Biochemist: Our target is an HTH domain-containing protein: MNIYEHLLPGKENALTPEYLATKYHFSSVRMLQKQIEAERKAGKVILSSTTPPGGYYLPAAGDTMEIRKFIRTLENRGENTLKILESARELLKELEEQ

The starting antibody Fv is: VH: EVQLVQSGAEVKKPGASVKVSCKASGYTFTDSTIHWVRQAPGQGLEWIGYIHTKYGVTTYRRKFQGRVTMTADTSTSTVYMELSSLRSEDTAVYYCARLDFYDKDDKLDYWGQGTLVTVSS VL: DVQVTQSPSSLSASVGDRVTITCRSSQSSSSVDNVVWLSWYLHKPGKAPQLLIYEDDKRASGVPDRFSGSGSGTDFTLTISSLQPEDFATYYCQQQGQKYHTFGQGTKVEIK

The predicted pose of the binder on its target:
């Protein structure tokens, strides 16, 4: 089930995790959140709102600031992953030079 | 302390229906989905479906669709599973189990004691 | 429905042995259409199933360190590093999919 296809454009039209999990038959909010992360990893741009009632929404025209925030979040996650990878590469290089 | 207490054993004839209850205590009942799992003699565990206790939304495994009905009574913190058109292969121990719908952990953490349903002529 | 197959169906082991049980899904969990968690349960006759591992590799509260879960994609493993007398039981994996939850057929661990 692709949740992306059921989301609405605009922060004011955000759908809550509870609503999405209930409507689309996820047994928990946690399982719904795993689905959202998988769709984001597959390249779907799904924005989050913490303003009550909160939830997930699609970009609307003029949402460039929210898209920039989403991009920054992804960059920070990628930078942390690359730091871990760099450490592993350094260890391998040290072991091979012995 | 979280507890799920199920109704007692049932003996039924083929073609009848059985309704098993699962009474929850020790937590906020409406924060859960209640799952039903059965084990027939000599067989493995078989997931039947669940009900969201707050909204009454149900999800059933396809093989049980049309024969199973789950309901929730929030005033008594009790879930019911009714299985109709019983056959001998429906003889099993039926378990209810809790999943906290809102928890950060996705797990069936508390189980009822099981209810033996015997279908015989 | 996704099918979930455990291997072996049964095994005989002695106290202290390292035991490995595998669980294979008929579909890869790397697809967006196949987002899943894997859980492991222990089941003894006359008792309710007991959760051991949830969300692939997280140990449930009160479960000893000798139990560990691992794996990704279609292949998952439960390992018991040093089998104890209380560990002789039937073990089930459960794939928790988007809509349906599916148990493997079980692995019976018997005393040698």
């Amino acid at each position: 089930m692709n949740i992306y296809e059921h989301l609405l454009p605009g922060k004011e039209n955000a759908l809550t995790p509870e609503y999405l999990a209930t409507k689309y038959h996820f047994s928990s909010v946690r399982m719904l959140q795993k689905q959202i992360e998988a769709e984001r990893k597959a390249g779907k741009v799904i924005l989050s709102s913490t303003t009550p009632p909160g939830g997930y929404y699609l970009p609307a025209a003029g949402d460039t600031m929210e898209i920039r925030k989403f991009i920054r979040t992804l960059e920070n996650r990628g930078e942390n992953t690359l730091k871990i990878l760099e450490s592993a590469r350094e260890l391998l290089k040290e072991l091979e030079e012995q | 302390e979280v507890q799920l207490v199920q109704s007692g054993a049932e003996v039924k004839k083929p073609g009848a229906s059985v309704k098993v209850s699962c009474k929850a205590s020790g937590y906020t009942f409406t924060d859960s989905t209640i799952h039903w799992v059965r084990q027939a003699p000599g067989q493995g565990l078989e997931w039947i479906g669940y009900i969201h206790t707050k909204y009454g939304v149900t999800t059933y495994r396809r093989k049980f669709q049309g024969r199973v009905t789950m309901t929730a009574d929030t005033s008594t913190s009790t879930v019911y599973m009714e299985l109709s058109s019983l056959r001998s292969e429906d003889t099993a121990v039926y378990y209810c189990a809790r999943l906290d719908f809102y928890d950060k952990d996705d797990k069936l953490d508390y189980w009822g004691q099981g209810t033996l349903v015997t279908v015989s002529s | 429905d996704v099918q979930v197959t455990q291997s072996p169906s049964s095994l005989s082991a002695s106290v202290g042995d390292r035991v490995t049980i595998t669980c294979r899904s008929s579909q890869s969990s790397s697809s967006v259409d196949n987002v899943v968690w894997l859980s492991w349960y222990l089941h003894k006759p006359g008792k309710a199933p007991q959760l051991l591992i949830y969300e692939d590799d997280k140990r449930a509260s009160g479960v000893p360190d000798r139990f560990s879960g691992s794996g990704s994609g279609t292949d998952f493993t439960l390992t018991i590093s040093s089998l104890q007398p209380e560990d002789f039981a039937t073990y089930y994996c459960q794939q928790q999919g988007q809509k349906y939850h599916t148990f493997g057929q079980g692995t019976k661990v018997e005393i040698k």

How does it sit?

Structural biologist: The heavy chain (HC) covers the target's His25–Ser28 loop and flanking helices, while the light chain (LC) lies mainly along the helical Arg30–Gln35 stretch. All structures and outcomes here are predicted, with no binding measured. Numbering is sequential along each chain, and residues without HC or LC are the target's.

Biochemist: Is the HC F101L candidate tighter or looser than the parent sequence, our best so far?

Structural biologist: HC Phe101, in CDR-H3, nestles against Glu18, Ala21 and Ser27 through Val29, sharing a backbone hydrogen bond with Val29. The prediction is far looser. No reliable pose emerges; leucine probably cannot replace the ring's broad surface.

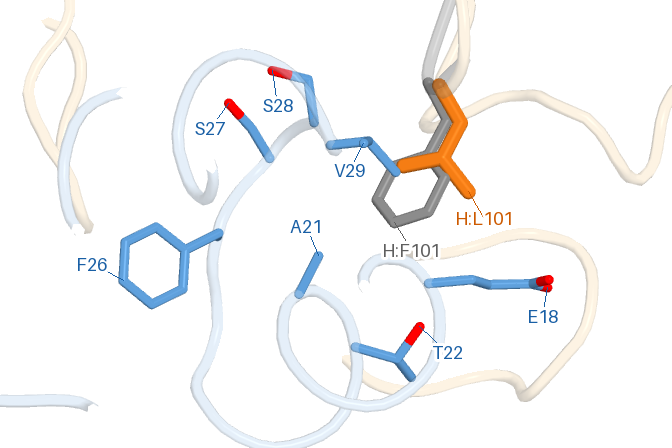
HC F101L (old side chain gray, new orange) is shown near target Glu18, Ala21 and Val29 (blue). Only one of the repeated predictions is pictured each time, with dashes for its possible hydrogen bonds; the text counts only contacts that most of the models share.

Biochemist: Does HC L99I with F101L make a better binder?

Structural biologist: HC Leu99, also in CDR-H3, rests on Ser28. This pair is predicted to be much poorer. Its placement is uncertain, and isoleucine apparently cannot compensate for the missing ring.

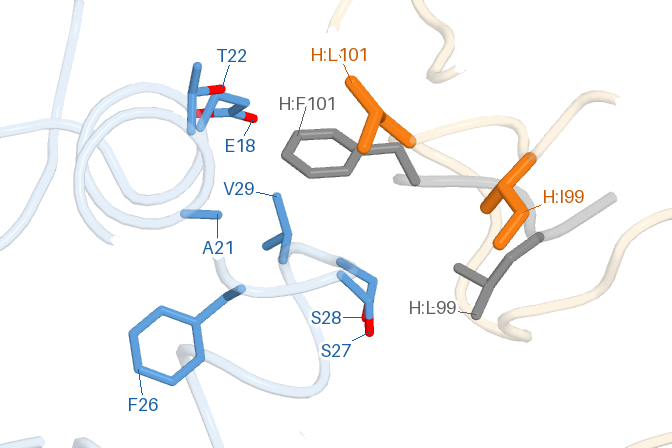
HC L99I and F101L appear beside target Ser27, Ser28 and Val29.

Biochemist: Tell me whether HC L99A with F101L affects binding.

Structural biologist: Both original residues touch Ser28. Modelled binding weakens greatly. There is no dependable pose, so making room nearby does not seem to rescue HC Leu101.

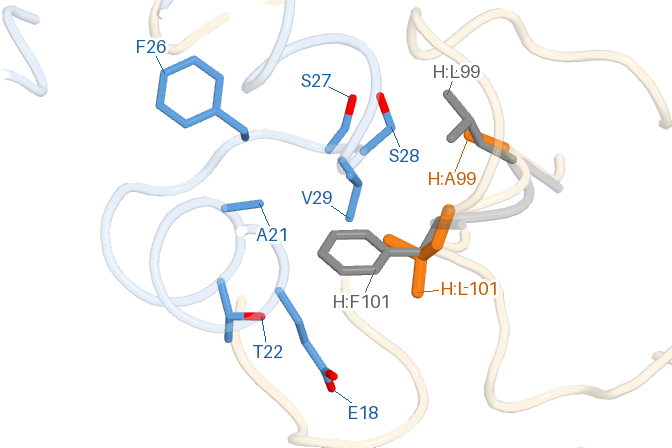
HC L99A and F101L are overlaid on the parent pose near target Ser28 and Val29.

Biochemist: Is HC Y50R with Y55N tighter or looser?

Structural biologist: In CDR-H2, HC Tyr50 hydrogen-bonds to the His25 and Phe26 backbone and touches Ser27; HC Tyr55 bonds to Glu18 and touches Thr22. The candidate is computed to be looser. Without a trustworthy pose, I cannot apportion blame.

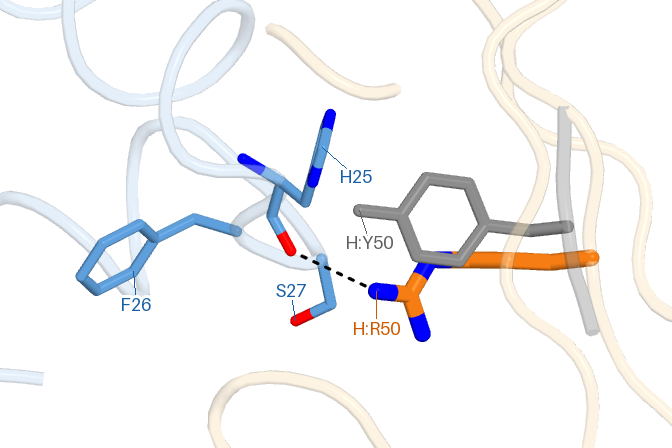
HC Y50R is shown with target His25, Phe26 and Ser27.

Biochemist: Is HC F101H a better binder?

Structural biologist: HC Phe101 spans the patch between Glu18 and Val29. Histidine is predicted to be far poorer. No clear pose forms, suggesting that a smaller, polar ring is insufficient.

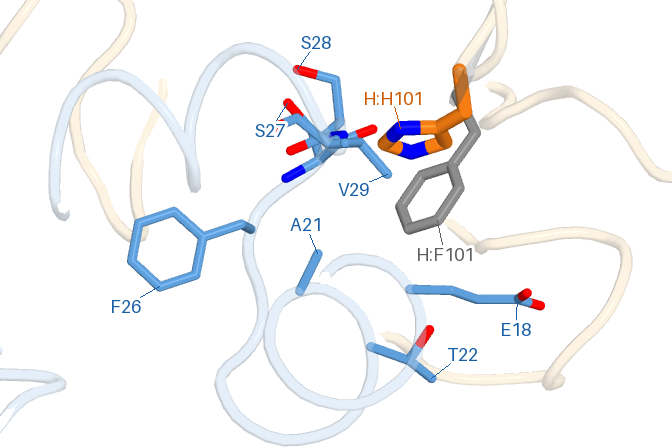
HC F101H is overlaid on the parent pose near target Glu18, Ala21 and Val29.

Biochemist: Does LC W37Q affect binding?

Structural biologist: LC Trp37, in CDR-L1, lies across Arg30, Met31 and Lys34. Predicted binding hardly changes, so the parent sequence stays. Glutamine touches Met31 and hydrogen-bonds to Lys34, while LC Lys99 meets His25, perhaps offsetting lost packing.

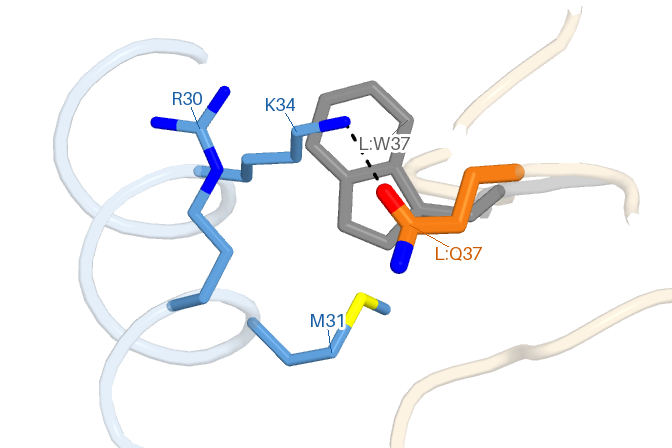
LC W37Q appears with target Arg30, Met31 and Lys34.

Biochemist: Is HC Y102P with D106S tighter or looser?

Structural biologist: In CDR-H3, HC Tyr102 hydrogen-bonds to Glu18, while HC Asp106 bonds to Ser28 and touches Arg30. The model says far looser. The pose is unresolved; lost hydrogen bonds or a proline-distorted loop could be responsible.

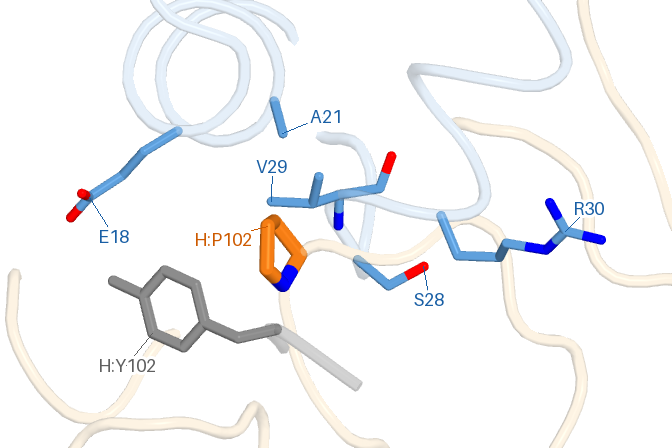
HC Y102P is overlaid on the parent pose near target Glu18 and Val29.

Biochemist: Does HC D106Y with LC Q98L make a better binder?

Structural biologist: HC Asp106 meets Ser28 and Arg30; LC Gln98, in CDR-L3, bonds to the Met1 backbone and touches Phe26. Yes, it is predicted to be better, and becomes the parent sequence. HC Tyr106 hydrogen-bonds to Ser27 and covers Ser28 and Met31, while LC Leu98 meets Met31 and Gln35, though CDR-L1 loses some contacts with Lys34 and Gln35. Burying nonpolar Met31 may help, but neither substitution is isolated.

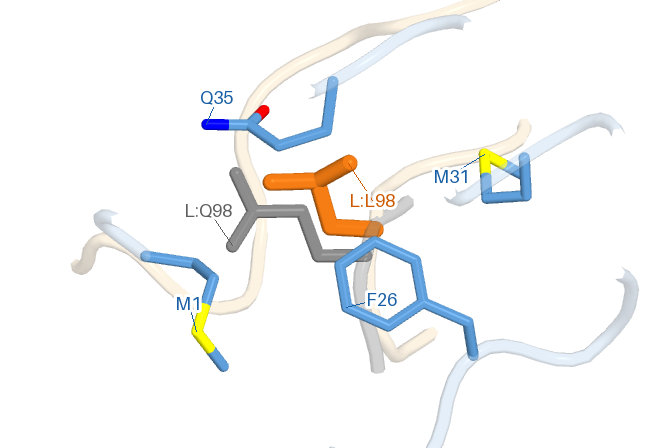
LC Q98L is shown among target Met1, Phe26, Met31 and Gln35.

Biochemist: Tell me whether HC F101L with Y106S affects binding.

Structural biologist: Both original rings contact Ser27 and Ser28. Computed binding weakens sharply, leaving no credible pose. HC F101L was damaging alone, so the serine's share is unknown.

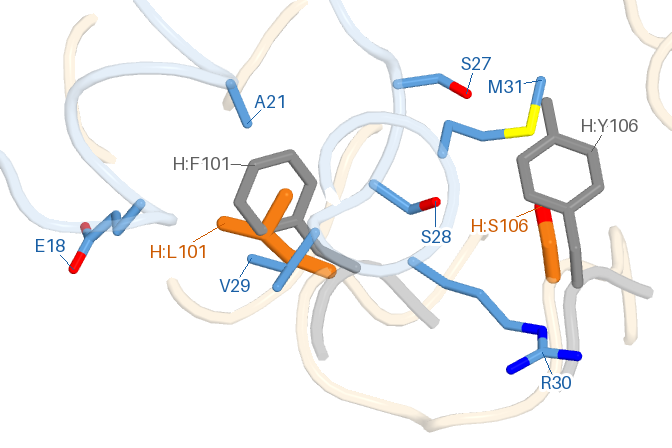
HC F101L and Y106S appear near target Ser27, Ser28 and Met31.

Biochemist: Is LC V36S tighter or looser?

Structural biologist: LC Val36, in CDR-L1, leans on Met31 and Lys34. The candidate is predicted to be tighter, and serine is carried forward. Its backbone hydrogen-bonds to Lys34, while LC Val32 gains a backbone bond to Gln35 and contacts with Ala38 and Glu39. The smaller residue may let the loop settle along the helix, outweighing lost HC contacts with His25 and Val29.

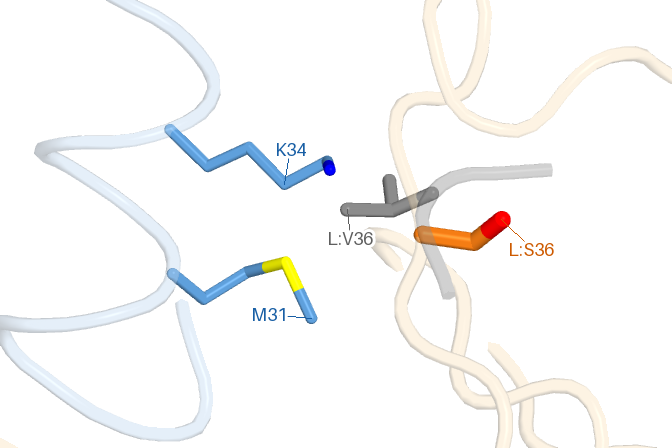
LC V36S is shown beside target Met31 and Lys34.

Biochemist: Is LC Q96D a better binder?

Structural biologist: LC Gln96, in CDR-L3, only grazes Met31. Aspartate is modelled as far poorer, with no reliable placement. So slight a contact does not explain that.

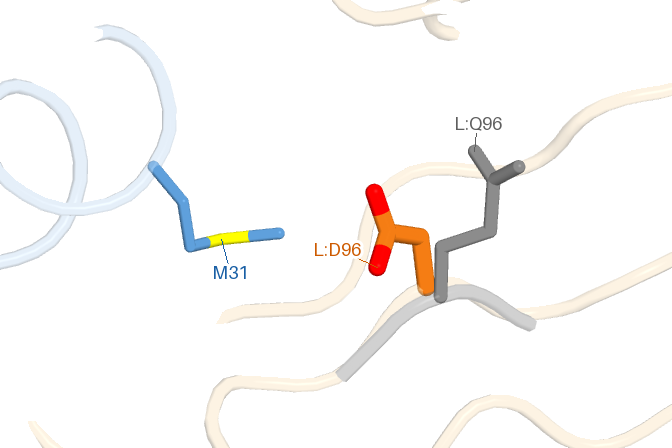
LC Q96D is overlaid on the parent pose near target Met31.

Biochemist: Does HC T33L affect binding?

Structural biologist: HC Thr33, in CDR-H1, touches Ser27 and hydrogen-bonds to its backbone. Predicted binding weakens greatly. Leucine still touches Ser27 but cannot make that bond; HC Tyr50 also loses a bond to Ser27, and LC Leu98 leaves Gln35. A small hydroxyl-bearing residue probably fits this spot.

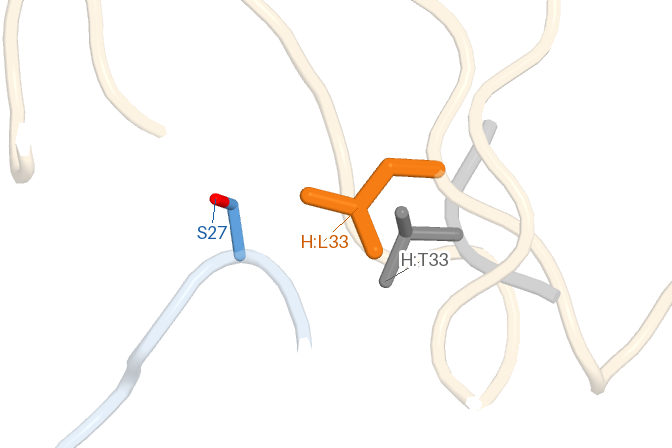
HC T33L appears beside target Ser27.

Biochemist: Is HC Y50V tighter or looser?

Structural biologist: HC Tyr50 now bonds to the backbone from His25 through Ser27. Valine is predicted to be looser. It makes no lasting contact, probably lacking both reach and a hydroxyl, and LC Val32 loses its Gln35 bond.

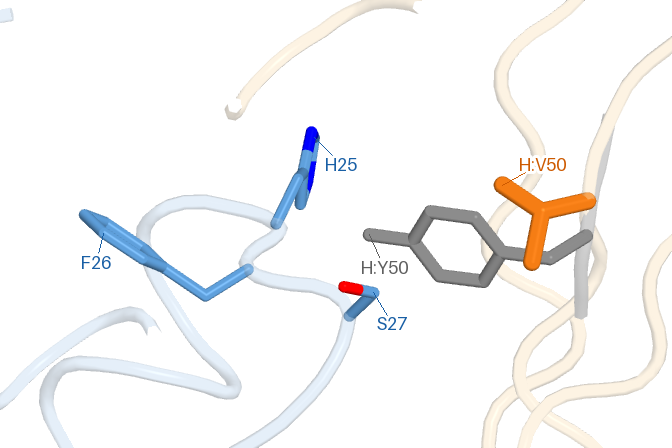
HC Y50V is shown with target His25, Phe26 and Ser27.

Biochemist: Does HC D105Y with LC L98Q make a better binder?

Structural biologist: HC Asp105, in CDR-H3, just brushes Arg30; LC Leu98 now touches Met1, Phe26, Met31 and Gln35. Yes, the prediction is better, and both enter the parent sequence. The restored glutamine keeps Met1 and Phe26 and hydrogen-bonds to the Tyr24 and His25 backbone, while HC Tyr105 scarcely reaches Arg30. Elsewhere, HC Thr59 regains its His25 bond, and packing around Glu18 increases. The added bonds may explain the gain, but the substitutions cannot be separated.

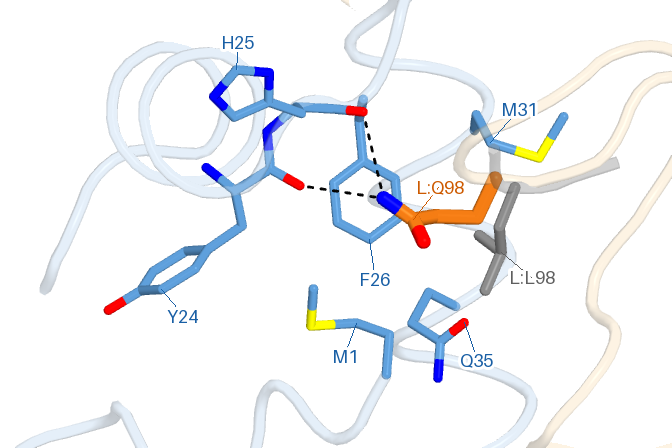
LC L98Q appears among target Met1, Tyr24, His25 and Phe26.

Biochemist: Tell me whether HC Y50A with D103E affects binding.

Structural biologist: HC Tyr50 bonds to the His25 backbone and touches Ser27; HC Asp103, in CDR-H3, skims Arg30. Modelled binding weakens. Both replacements make only marginal contact, and despite some new packing elsewhere, HC Tyr106 and LC Gln98 lose bonds to Ser27 and His25, respectively. Given HC Y50V, the missing tyrosine is the likelier cause.

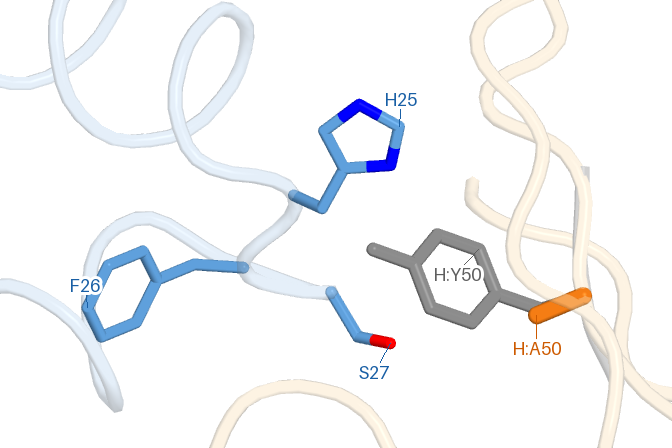
HC Y50A is shown near target His25, Phe26 and Ser27.

Biochemist: Is LC W37F tighter or looser?

Structural biologist: LC Trp37 still covers Arg30, Met31 and Lys34. Predicted affinity roughly matches the parent sequence, so tryptophan stays. Phenylalanine keeps all three contacts, suggesting, as glutamine does, that the indole is dispensable.

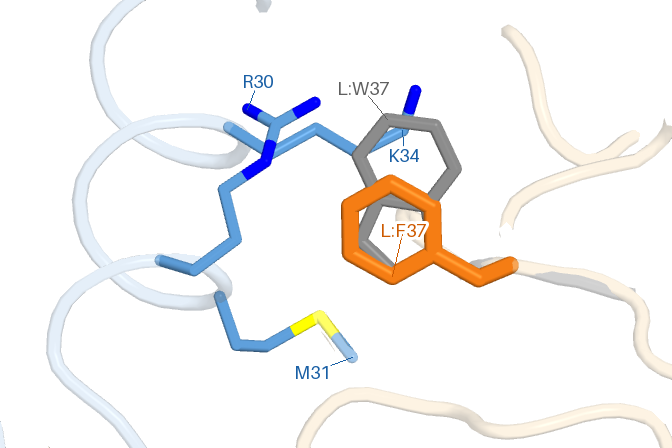
LC W37F appears with target Arg30, Met31 and Lys34.

Biochemist: Is HC K104E a better binder?

Structural biologist: HC Lys104, in CDR-H3, hydrogen-bonds to Arg30 through its own backbone. The two are computed to be on par, so lysine stays. Glutamate keeps that bond, which probably explains why reversing the charge matters little.

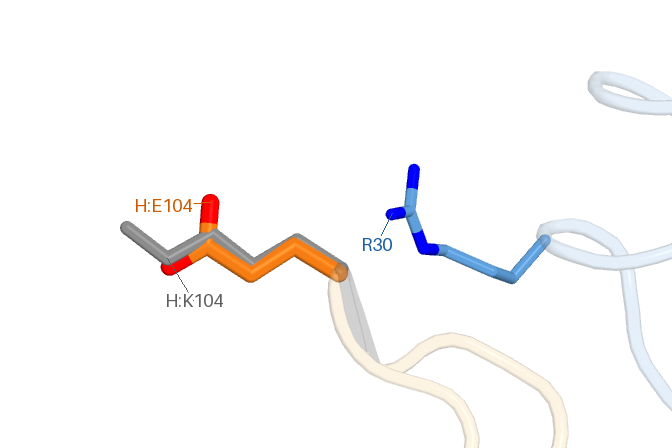
HC K104E is shown beside target Arg30.

Biochemist: Does HC F101P affect binding?

Structural biologist: HC Phe101 retains its broad packing and backbone bond with Val29. Predicted binding weakens drastically, without a convincing pose. Like leucine and histidine, proline probably cannot replace the phenyl ring, and it also lacks a backbone NH.

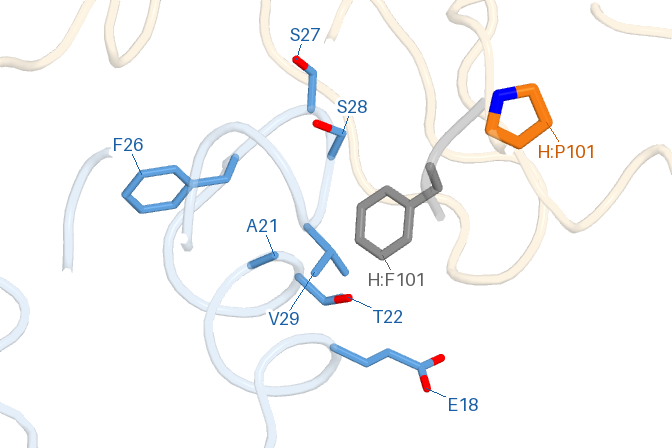
HC F101P is overlaid on the parent pose near target Glu18, Ala21 and Val29.

Biochemist: Which candidate is best overall?

Structural biologist: The one carrying HC D105Y, HC D106Y and LC V36S. It is predicted to bind far better than the start, with moderate confidence in the interface: VH: EVQLVQSGAEVKKPGASVKVSCKASGYTFTDSTIHWVRQAPGQGLEWIGYIHTKYGVTTYRRKFQGRVTMTADTSTSTVYMELSSLRSEDTAVYYCARLDFYDKYYKLDYWGQGTLVTVSS VL: DVQVTQSPSSLSASVGDRVTITCRSSQSSSSVDNVSWLSWYLHKPGKAPQLLIYEDDKRASGVPDRFSGSGSGTDFTLTISSLQPEDFATYYCQQQGQKYHTFGQGTKVEIK

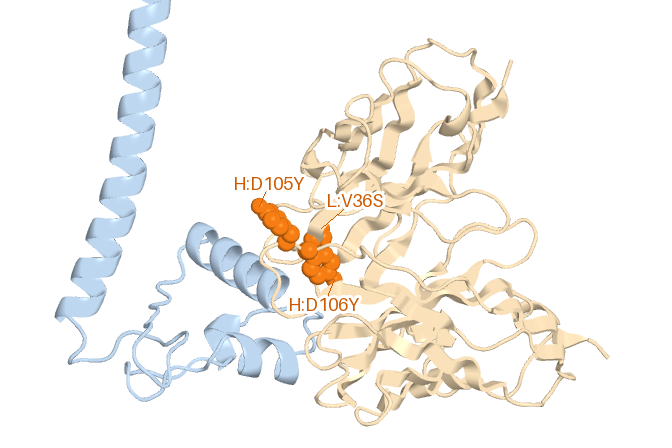
The final complex shows the target in pale blue, the binder in pale orange and side chains differing from the start as orange spheres.

Biochemist: What does this target want from a binder?

Structural biologist: The predictions favor a large, nonpolar ring at HC 101, and hydrogen bonds to the target loop's backbone from a small threonine at HC 33 and a long-reaching tyrosine at HC 50. Along the helix, they favor serine over valine at LC 36. Tyrosine at HC 106 and glutamine at LC 98 also look suitable, although that evidence comes from paired substitutions.

LC 37 tolerates glutamine or phenylalanine, and HC 104 either charge. The models argue against leucine, histidine or proline at HC 101, leucine at HC 33, short side chains at HC 50 and aspartate at LC 96. Less certainly, they favor keeping HC Tyr55 and HC Tyr102 against Glu18.